The starting design is an 88-residue helical minibinder that meets its target, a glutaredoxin domain-containing protein from Acytosteliales, largely through two loops and the helix ends beside them. The structures and binding effects described here all come from computation, with nothing measured.

Target sequence: MSNNNNNNINRPILQERSKHAVDLTNNYFPEVINEVEQNIKEHDVVVVGMAYNPFVKNIRKELTDAGVPFKYLEYGSYFSAWDKRLAIKMWSGYPTFPQVFKSGELLGGYDVASASIKDGSFKNSTPESSSK

Starting binder sequence: NNYTALEKAALKVLSSVKSEKVLDFLVKEFARIAKRQLREYLARHNATPEEKRQKARQVVQAAAIPLDLSIPSKEIDELVDALLKDFN

Predicted complex (target, then binder):
Amino acid sequence: MSNNNNNNINRPILQERSKHAVDLTNNYFPEVINEVEQNIKEHDVVVVGMAYNPFVKNIRKELTDAGVPFKYLEYGSYFSAWDKRLAIKMWSGYPTFPQVFKSGELLGGYDVASASIKDGSFKNSTPESSSK
Amino acid sequence: NNYTALEKAALKVLSSVKSEKVLDFLVKEFARIAKRQLREYLARHNATPEEKRQKARQVVQAAAIPLDLSIPSKEIDELVDALLKDFN
């Protein structure tokens, strides 16, 4: 085991929660979470975002320009659906948009996804099926 | 122009927002949040220049989160420089 101090600060995810706390989070917009989960199962690349967000717009353009097929799911804007977006953040653990998924894994936001396009990672496991 | 240095830098970073109204909102809210946090920190601390810059980086990164902004790491230093320029 590496003993490199302060290279990786591993933030734990709280496991000791009351039934009430678990039930509240599990019941918070489950239909939204189900929709996202179904899409990441059905599509190799999924972008979850919101209207007017510049980095959501930017990553969609970069994926398109790179010829990478993707499914885009939009939940509101700066003026609506704050609750649905909160549910998504609670589920994914990621605090901003876009949230970019590749092969069912959350990669991250714009910075990570843009870098992954540039290094060719998105094309290494391109689906053989039609993307139309 | 009435934009501060931080607001000008934020306009550049957020330039793909097509709505002038939304862009103005995001730029001003981002700047307001970051400036408030740095001002409050400096009011409570006798910070060295290095400590001030470290805090400025933290507040720039933190101000992006409530606005759902995934700011590229390469842009953070430009925003920090601009924030510090707006403080004496």

The binder's first helix and the following loop lie against target P54 and F55, while its second helix reaches target Y52, Y78 and F79. A later binder loop, L67 to P72, runs across the site, placing D68 by target K89 and P72 against target F55 and Y110. Each round makes one change to the working design, the best so far.

The first round is L14F, at the end of the binder's first helix, where leucine touches target F55. Predicted binding is stronger, and F14 enters the working design. The ring reaches both P54 and F55 on the target, probably covering this nonpolar patch more fully. Binder V13 also meets F55 and binder D68 gains a salt bridge to target R85, though binder I65 leaves target T96.

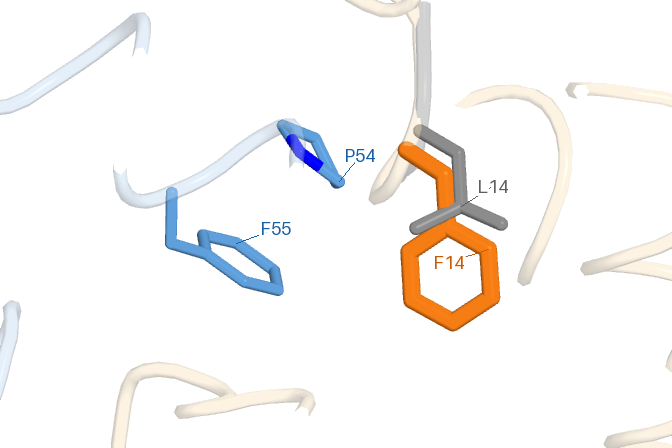
L14F beside target P54 and F55, with the old side chain gray, the new one orange and target residues blue. Dashes in these pictures mark polar contacts in a single prediction; some don't hold up in repeat predictions, and the text doesn't count them.

V17I lengthens a binder loop residue that rests on target P54. It comes out behind in the prediction. Isoleucine still touches P54, and binder I65 regains target T96, but binder S70 loses its hydrogen bond to the target Y110 backbone and binder I71 leaves target F55. The extra bulk may unsettle the other loop.

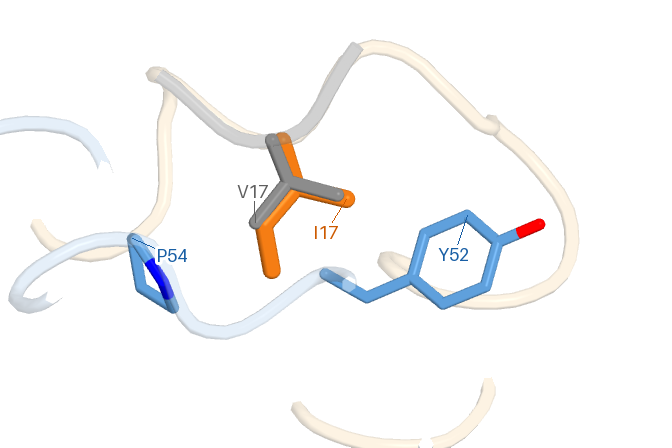
V17I with target Y52 and P54.

Next, P72K replaces the binder proline lying against target F55 and Y110. Predicted binding is much weaker. Lysine finds no lasting partner, and the binder shifts, its second helix gaining contact with target Y78 and F79 while its V13 and F14 leave the P54 and F55 patch. Proline's compact, rigid ring probably both fits the aromatic surface and shapes the loop.

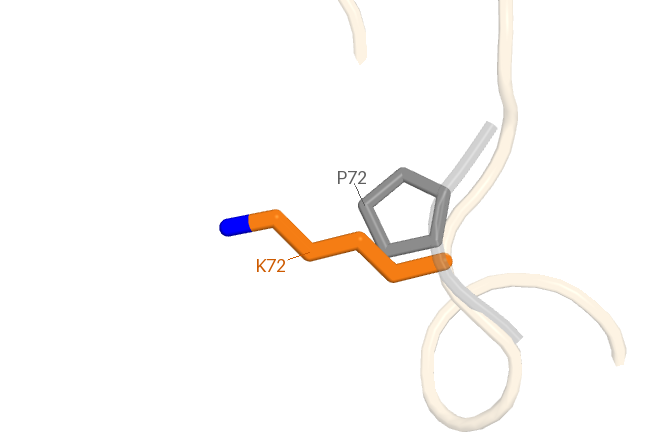
P72K, with the old binder laid onto the new pose and no target residue near enough to draw.

S70D changes the binder serine that hydrogen bonds to the backbone of target Y110. This comes out ahead in the prediction, so the working design now carries L14F/S70D. Aspartate keeps that bond and also touches and hydrogen bonds to target Y94. The carboxylate apparently spans polar partners that serine cannot reach together.

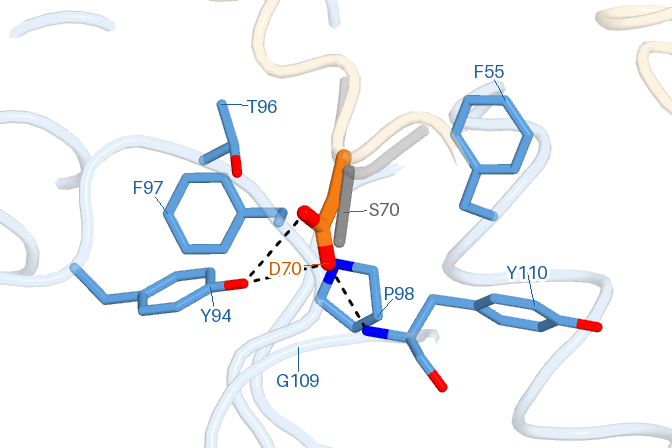
S70D among target F55, Y94, T96, F97, P98, G109 and Y110.

In the binder's second helix, L26W replaces a leucine in contact with target Y78. The change is expected to hurt badly. Tryptophan still meets Y78, and binder V22 joins it, but the hydrogen bond from the binder L67 backbone to Y78 disappears. The large ring may crowd the tyrosine out of its bonding arrangement.

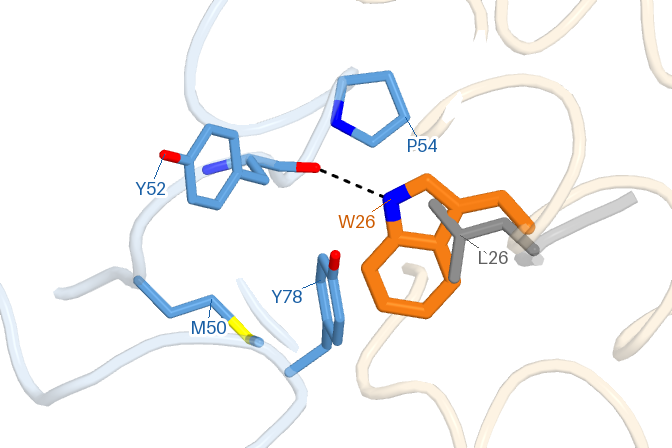
L26W with target M50, Y52, P54 and Y78.

F14V returns to the binder ring that covers target P54 and F55. Predicted binding is weaker. Valine touches only P54, and despite some new contacts elsewhere, binder D68 loses its salt bridge to target R85 and binder D70 its packing with target Y94. The side chain seems too short to cover the patch.

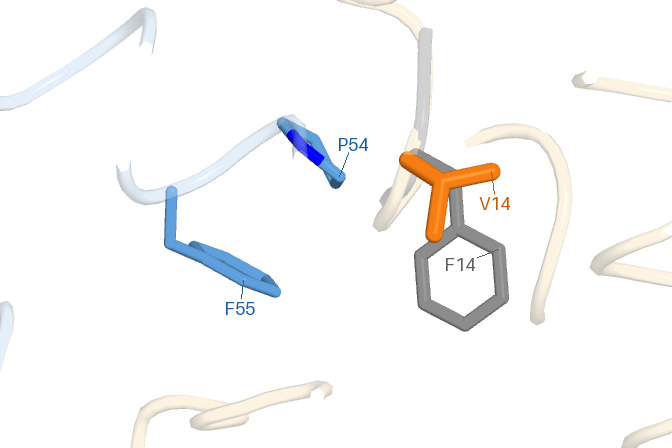
F14V beside target P54 and F55.

D68K reverses the charge of a central binder residue. The aspartate sits against target M50 and F97, hydrogen bonds through its backbone to target N53, and forms salt bridges with target R85 and K89. The variant falls far behind in the prediction, and no reliable binding arrangement emerges. Repulsion between the lysine and those basic residues is the likely cause.

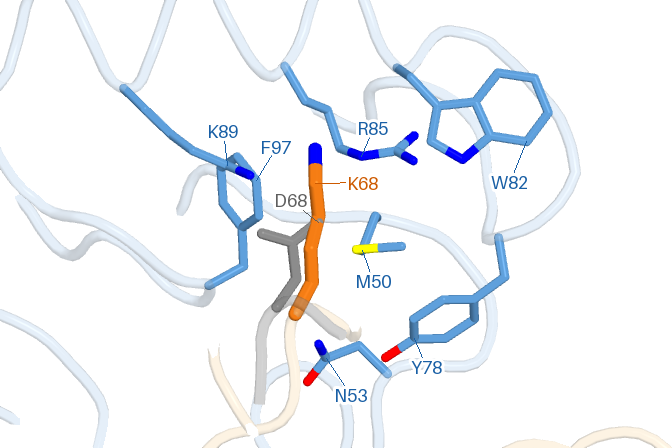
D68K laid onto the earlier design's pose, with target M50, N53, Y78, W82, R85, K89 and F97.

One position earlier, L67Y alters the binder residue whose backbone hydrogen bonds to target Y78. Predicted binding is far weaker. The new ring lies against Y78, but the hydrogen bond is gone. Contacts also rearrange elsewhere, with binder V13 and F14 leaving target F55 and binder S16 losing its bond to the target P54 backbone. Accommodating the ring appears to cost more than its packing returns.

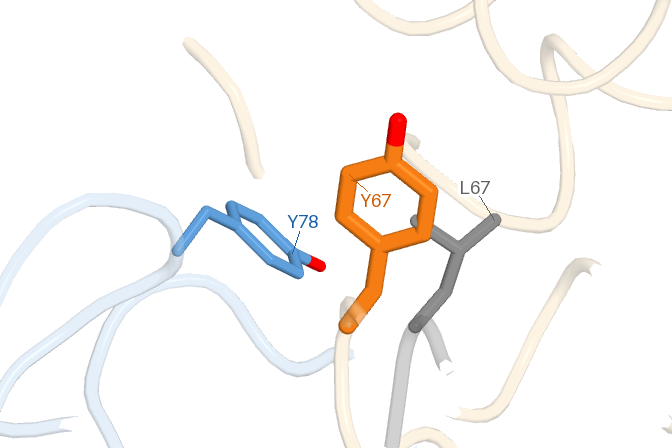
L67Y beside target Y78.

L26K puts a charge in place of the binder leucine that touches target Y78. This is expected to hurt severely, and the binder can no longer be placed with confidence. Taken with tryptophan, the result suggests that the position needs a nonpolar side chain of moderate size.

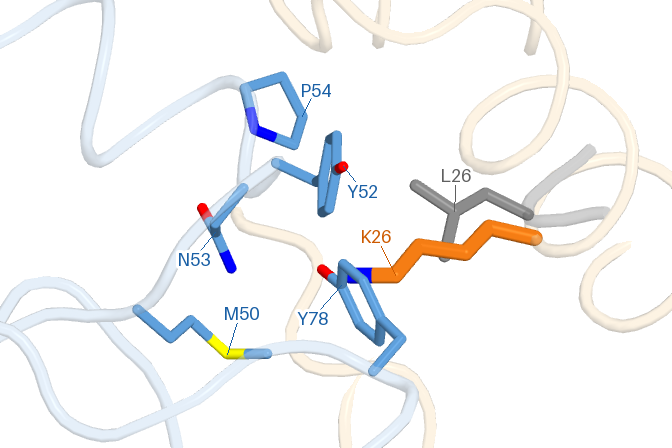
L26K laid onto the earlier design's pose, with target M50, Y52, N53, P54 and Y78.

D68E lengthens the binder acid that pairs with target R85 and K89. Predicted binding is essentially unchanged, and the working design keeps aspartate. Glutamate preserves the salt bridges and other contacts, while it and binder D70 add backbone hydrogen bonds with target F97, and D70 also bonds to target T96. These extras bring no clear gain, suggesting that charge matters more here than length.

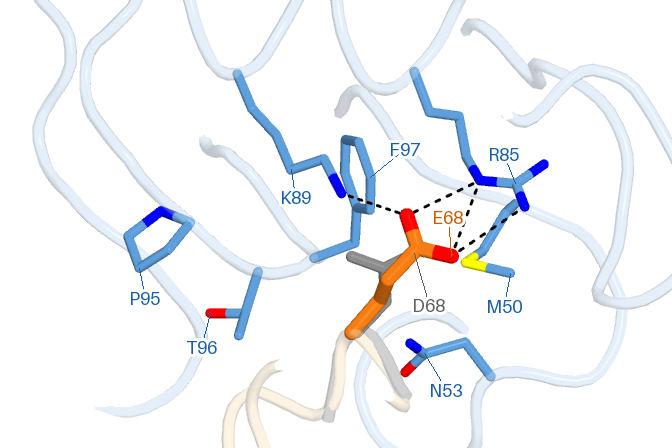
D68E with target M50, N53, R85, K89, P95, T96 and F97.

D68T swaps the same salt-bridging aspartate for a neutral, polar residue. It comes out behind in the prediction. Threonine keeps the contacts with target M50, N53 and F97, reaches target T96 and the F97 backbone, and hydrogen bonds to target K89. The salt bridges are lost, however, and binder D70 no longer lies against target Y94. A hydroxyl seems only a partial substitute for the charge.

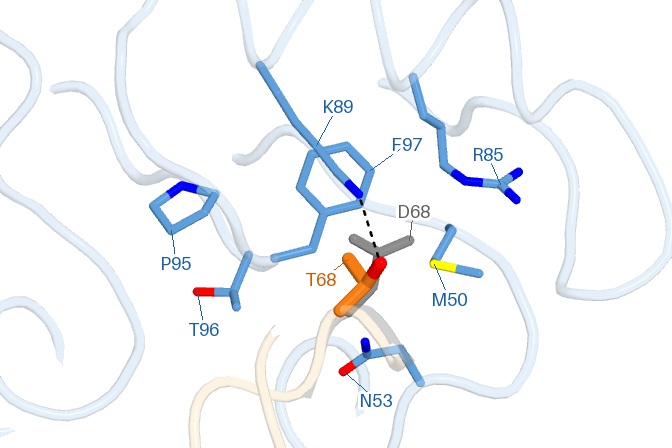
D68T with target M50, N53, R85, K89, P95, T96 and F97.

L69W enlarges the binder loop leucine seated against target P54 and F55. Predicted binding drops sharply, and the complex has no dependable pose. There are no new contacts to interpret, but tryptophan may simply be too big for the space.

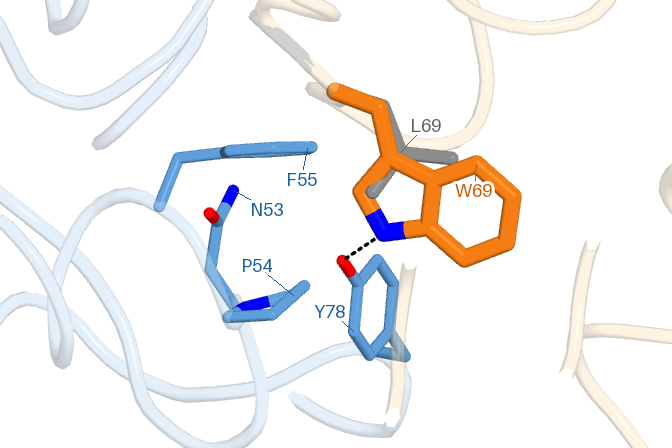
L69W with target N53, P54, F55 and Y78.

With D68P, proline replaces the binder aspartate facing target R85 and K89. It is expected to hurt a great deal. Proline touches target M50, T96 and F97 and makes backbone hydrogen bonds with N53 and F97, yet offers nothing to the basic pair. Losing even the polar contact that threonine provides probably matters, and the ring may also strain the loop.

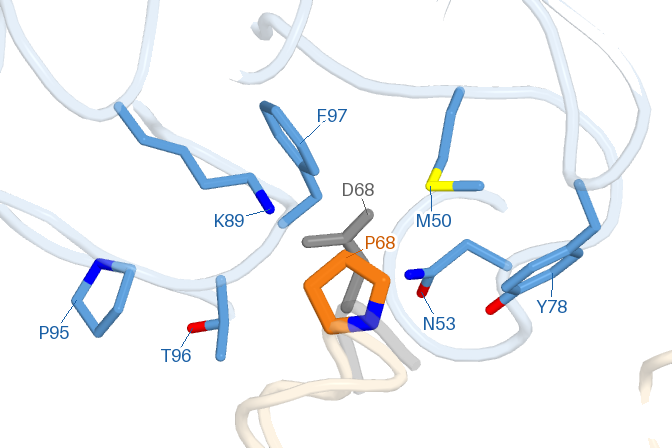
D68P with target M50, N53, Y78, K89, P95, T96 and F97.

L69Q tries a polar residue of similar size where the binder leucine meets target P54 and F55. The design lands far behind in the prediction, with its placement on the target left uncertain. Together with tryptophan, this suggests that the spot selects for both size and nonpolar character.

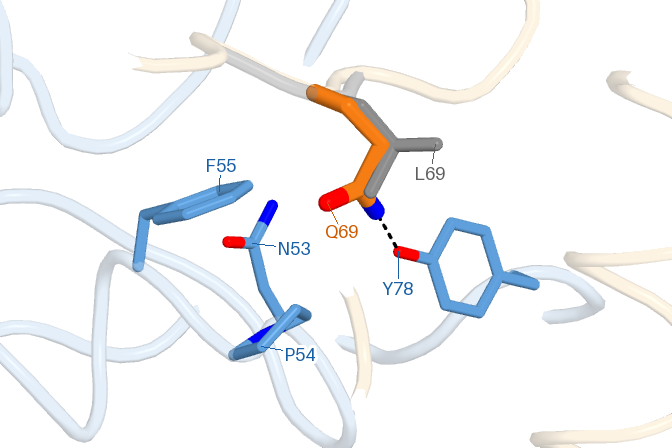
L69Q with target N53, P54, F55 and Y78.

F14Y adds a hydroxyl to the binder ring covering target P54 and F55. Predicted binding is weaker. Tyrosine touches the same residues, so the contacts do not explain the loss. One possibility is that the hydroxyl gives up water without finding a partner.

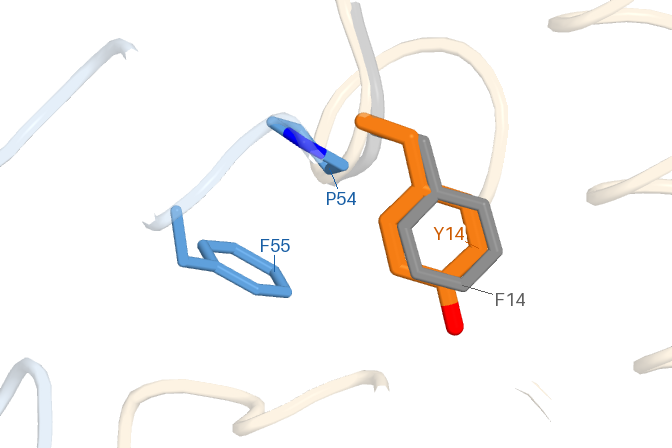
F14Y beside target P54 and F55.

P72F offers an aromatic ring in place of the binder proline against target F55 and Y110. This change is expected to hurt. Phenylalanine loses those partners and only grazes target Y94 and D111, while binder D70 loses its packing with Y94. As with lysine, the likely problem is losing proline's shape, which a larger nonpolar group does not replace.

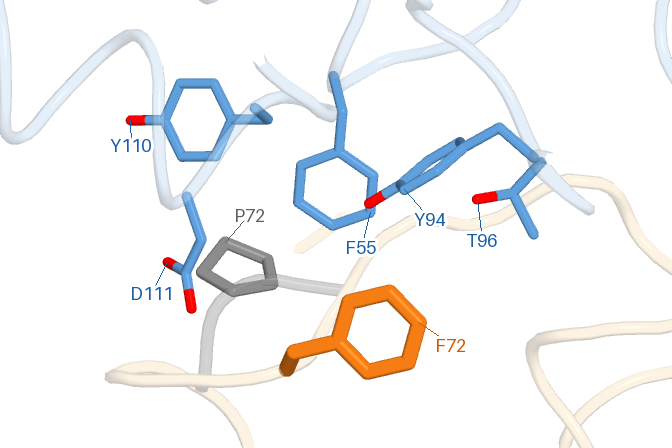
P72F with target F55, Y94, T96, Y110 and D111.

At the start of the binder's fourth helix, S73L replaces a serine that hydrogen bonds to target D111 through both side chain and backbone. The prediction comes out about level, and serine stays. Leucine keeps the backbone bond, suggesting that the hydroxyl contributes little.

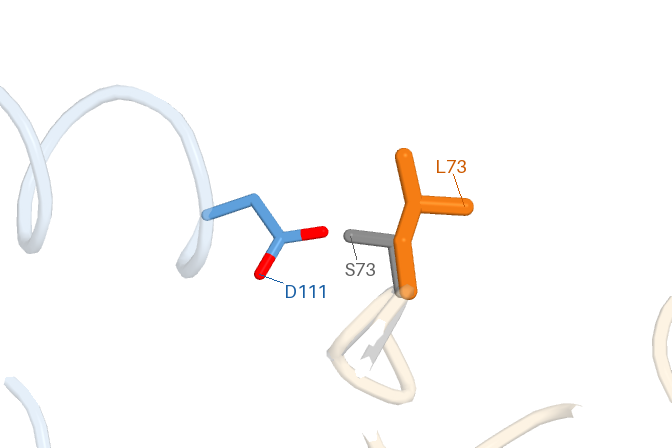
S73L beside target D111.

The best design overall is L14F/S70D, whose predicted binding is much stronger than the starting design's and whose interface is modelled with confidence.

Final binder sequence: NNYTALEKAALKVFSSVKSEKVLDFLVKEFARIAKRQLREYLARHNATPEEKRQKARQVVQAAAIPLDLDIPSKEIDELVDALLKDFN

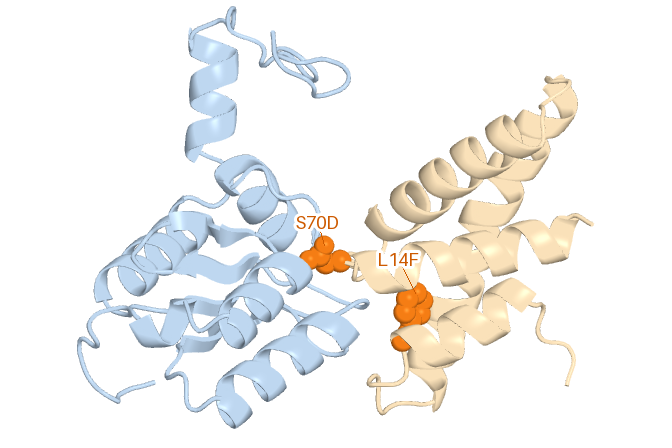
The whole final complex, with the target pale blue, the binder pale orange and the changed side chains F14 and D70 as orange spheres.

For this target, the predictions favor close-fitting nonpolar cover over its P54 and F55. On the binder, that means phenylalanine at 14, valine at 17, leucine at 69 and proline at 72, which also meets target Y110. They favor an acid at binder 68, either aspartate or glutamate, facing target R85 and K89, and aspartate at binder 70 to link target Y94 with the Y110 backbone. Around target Y78, they favor leucines at binder 26 and 67, with the backbone hydrogen bond from 67 intact. Binder 73 looks more tolerant, accepting leucine while its backbone still bonds to target D111.

The predictions argue against large aromatics at binder 26, 67, 69 and 72, polar or charged groups at its nonpolar contacts, and a neutral or positive residue at 68. New contacts alone are a poor guide, since several variants gain some and still have weaker predicted binding.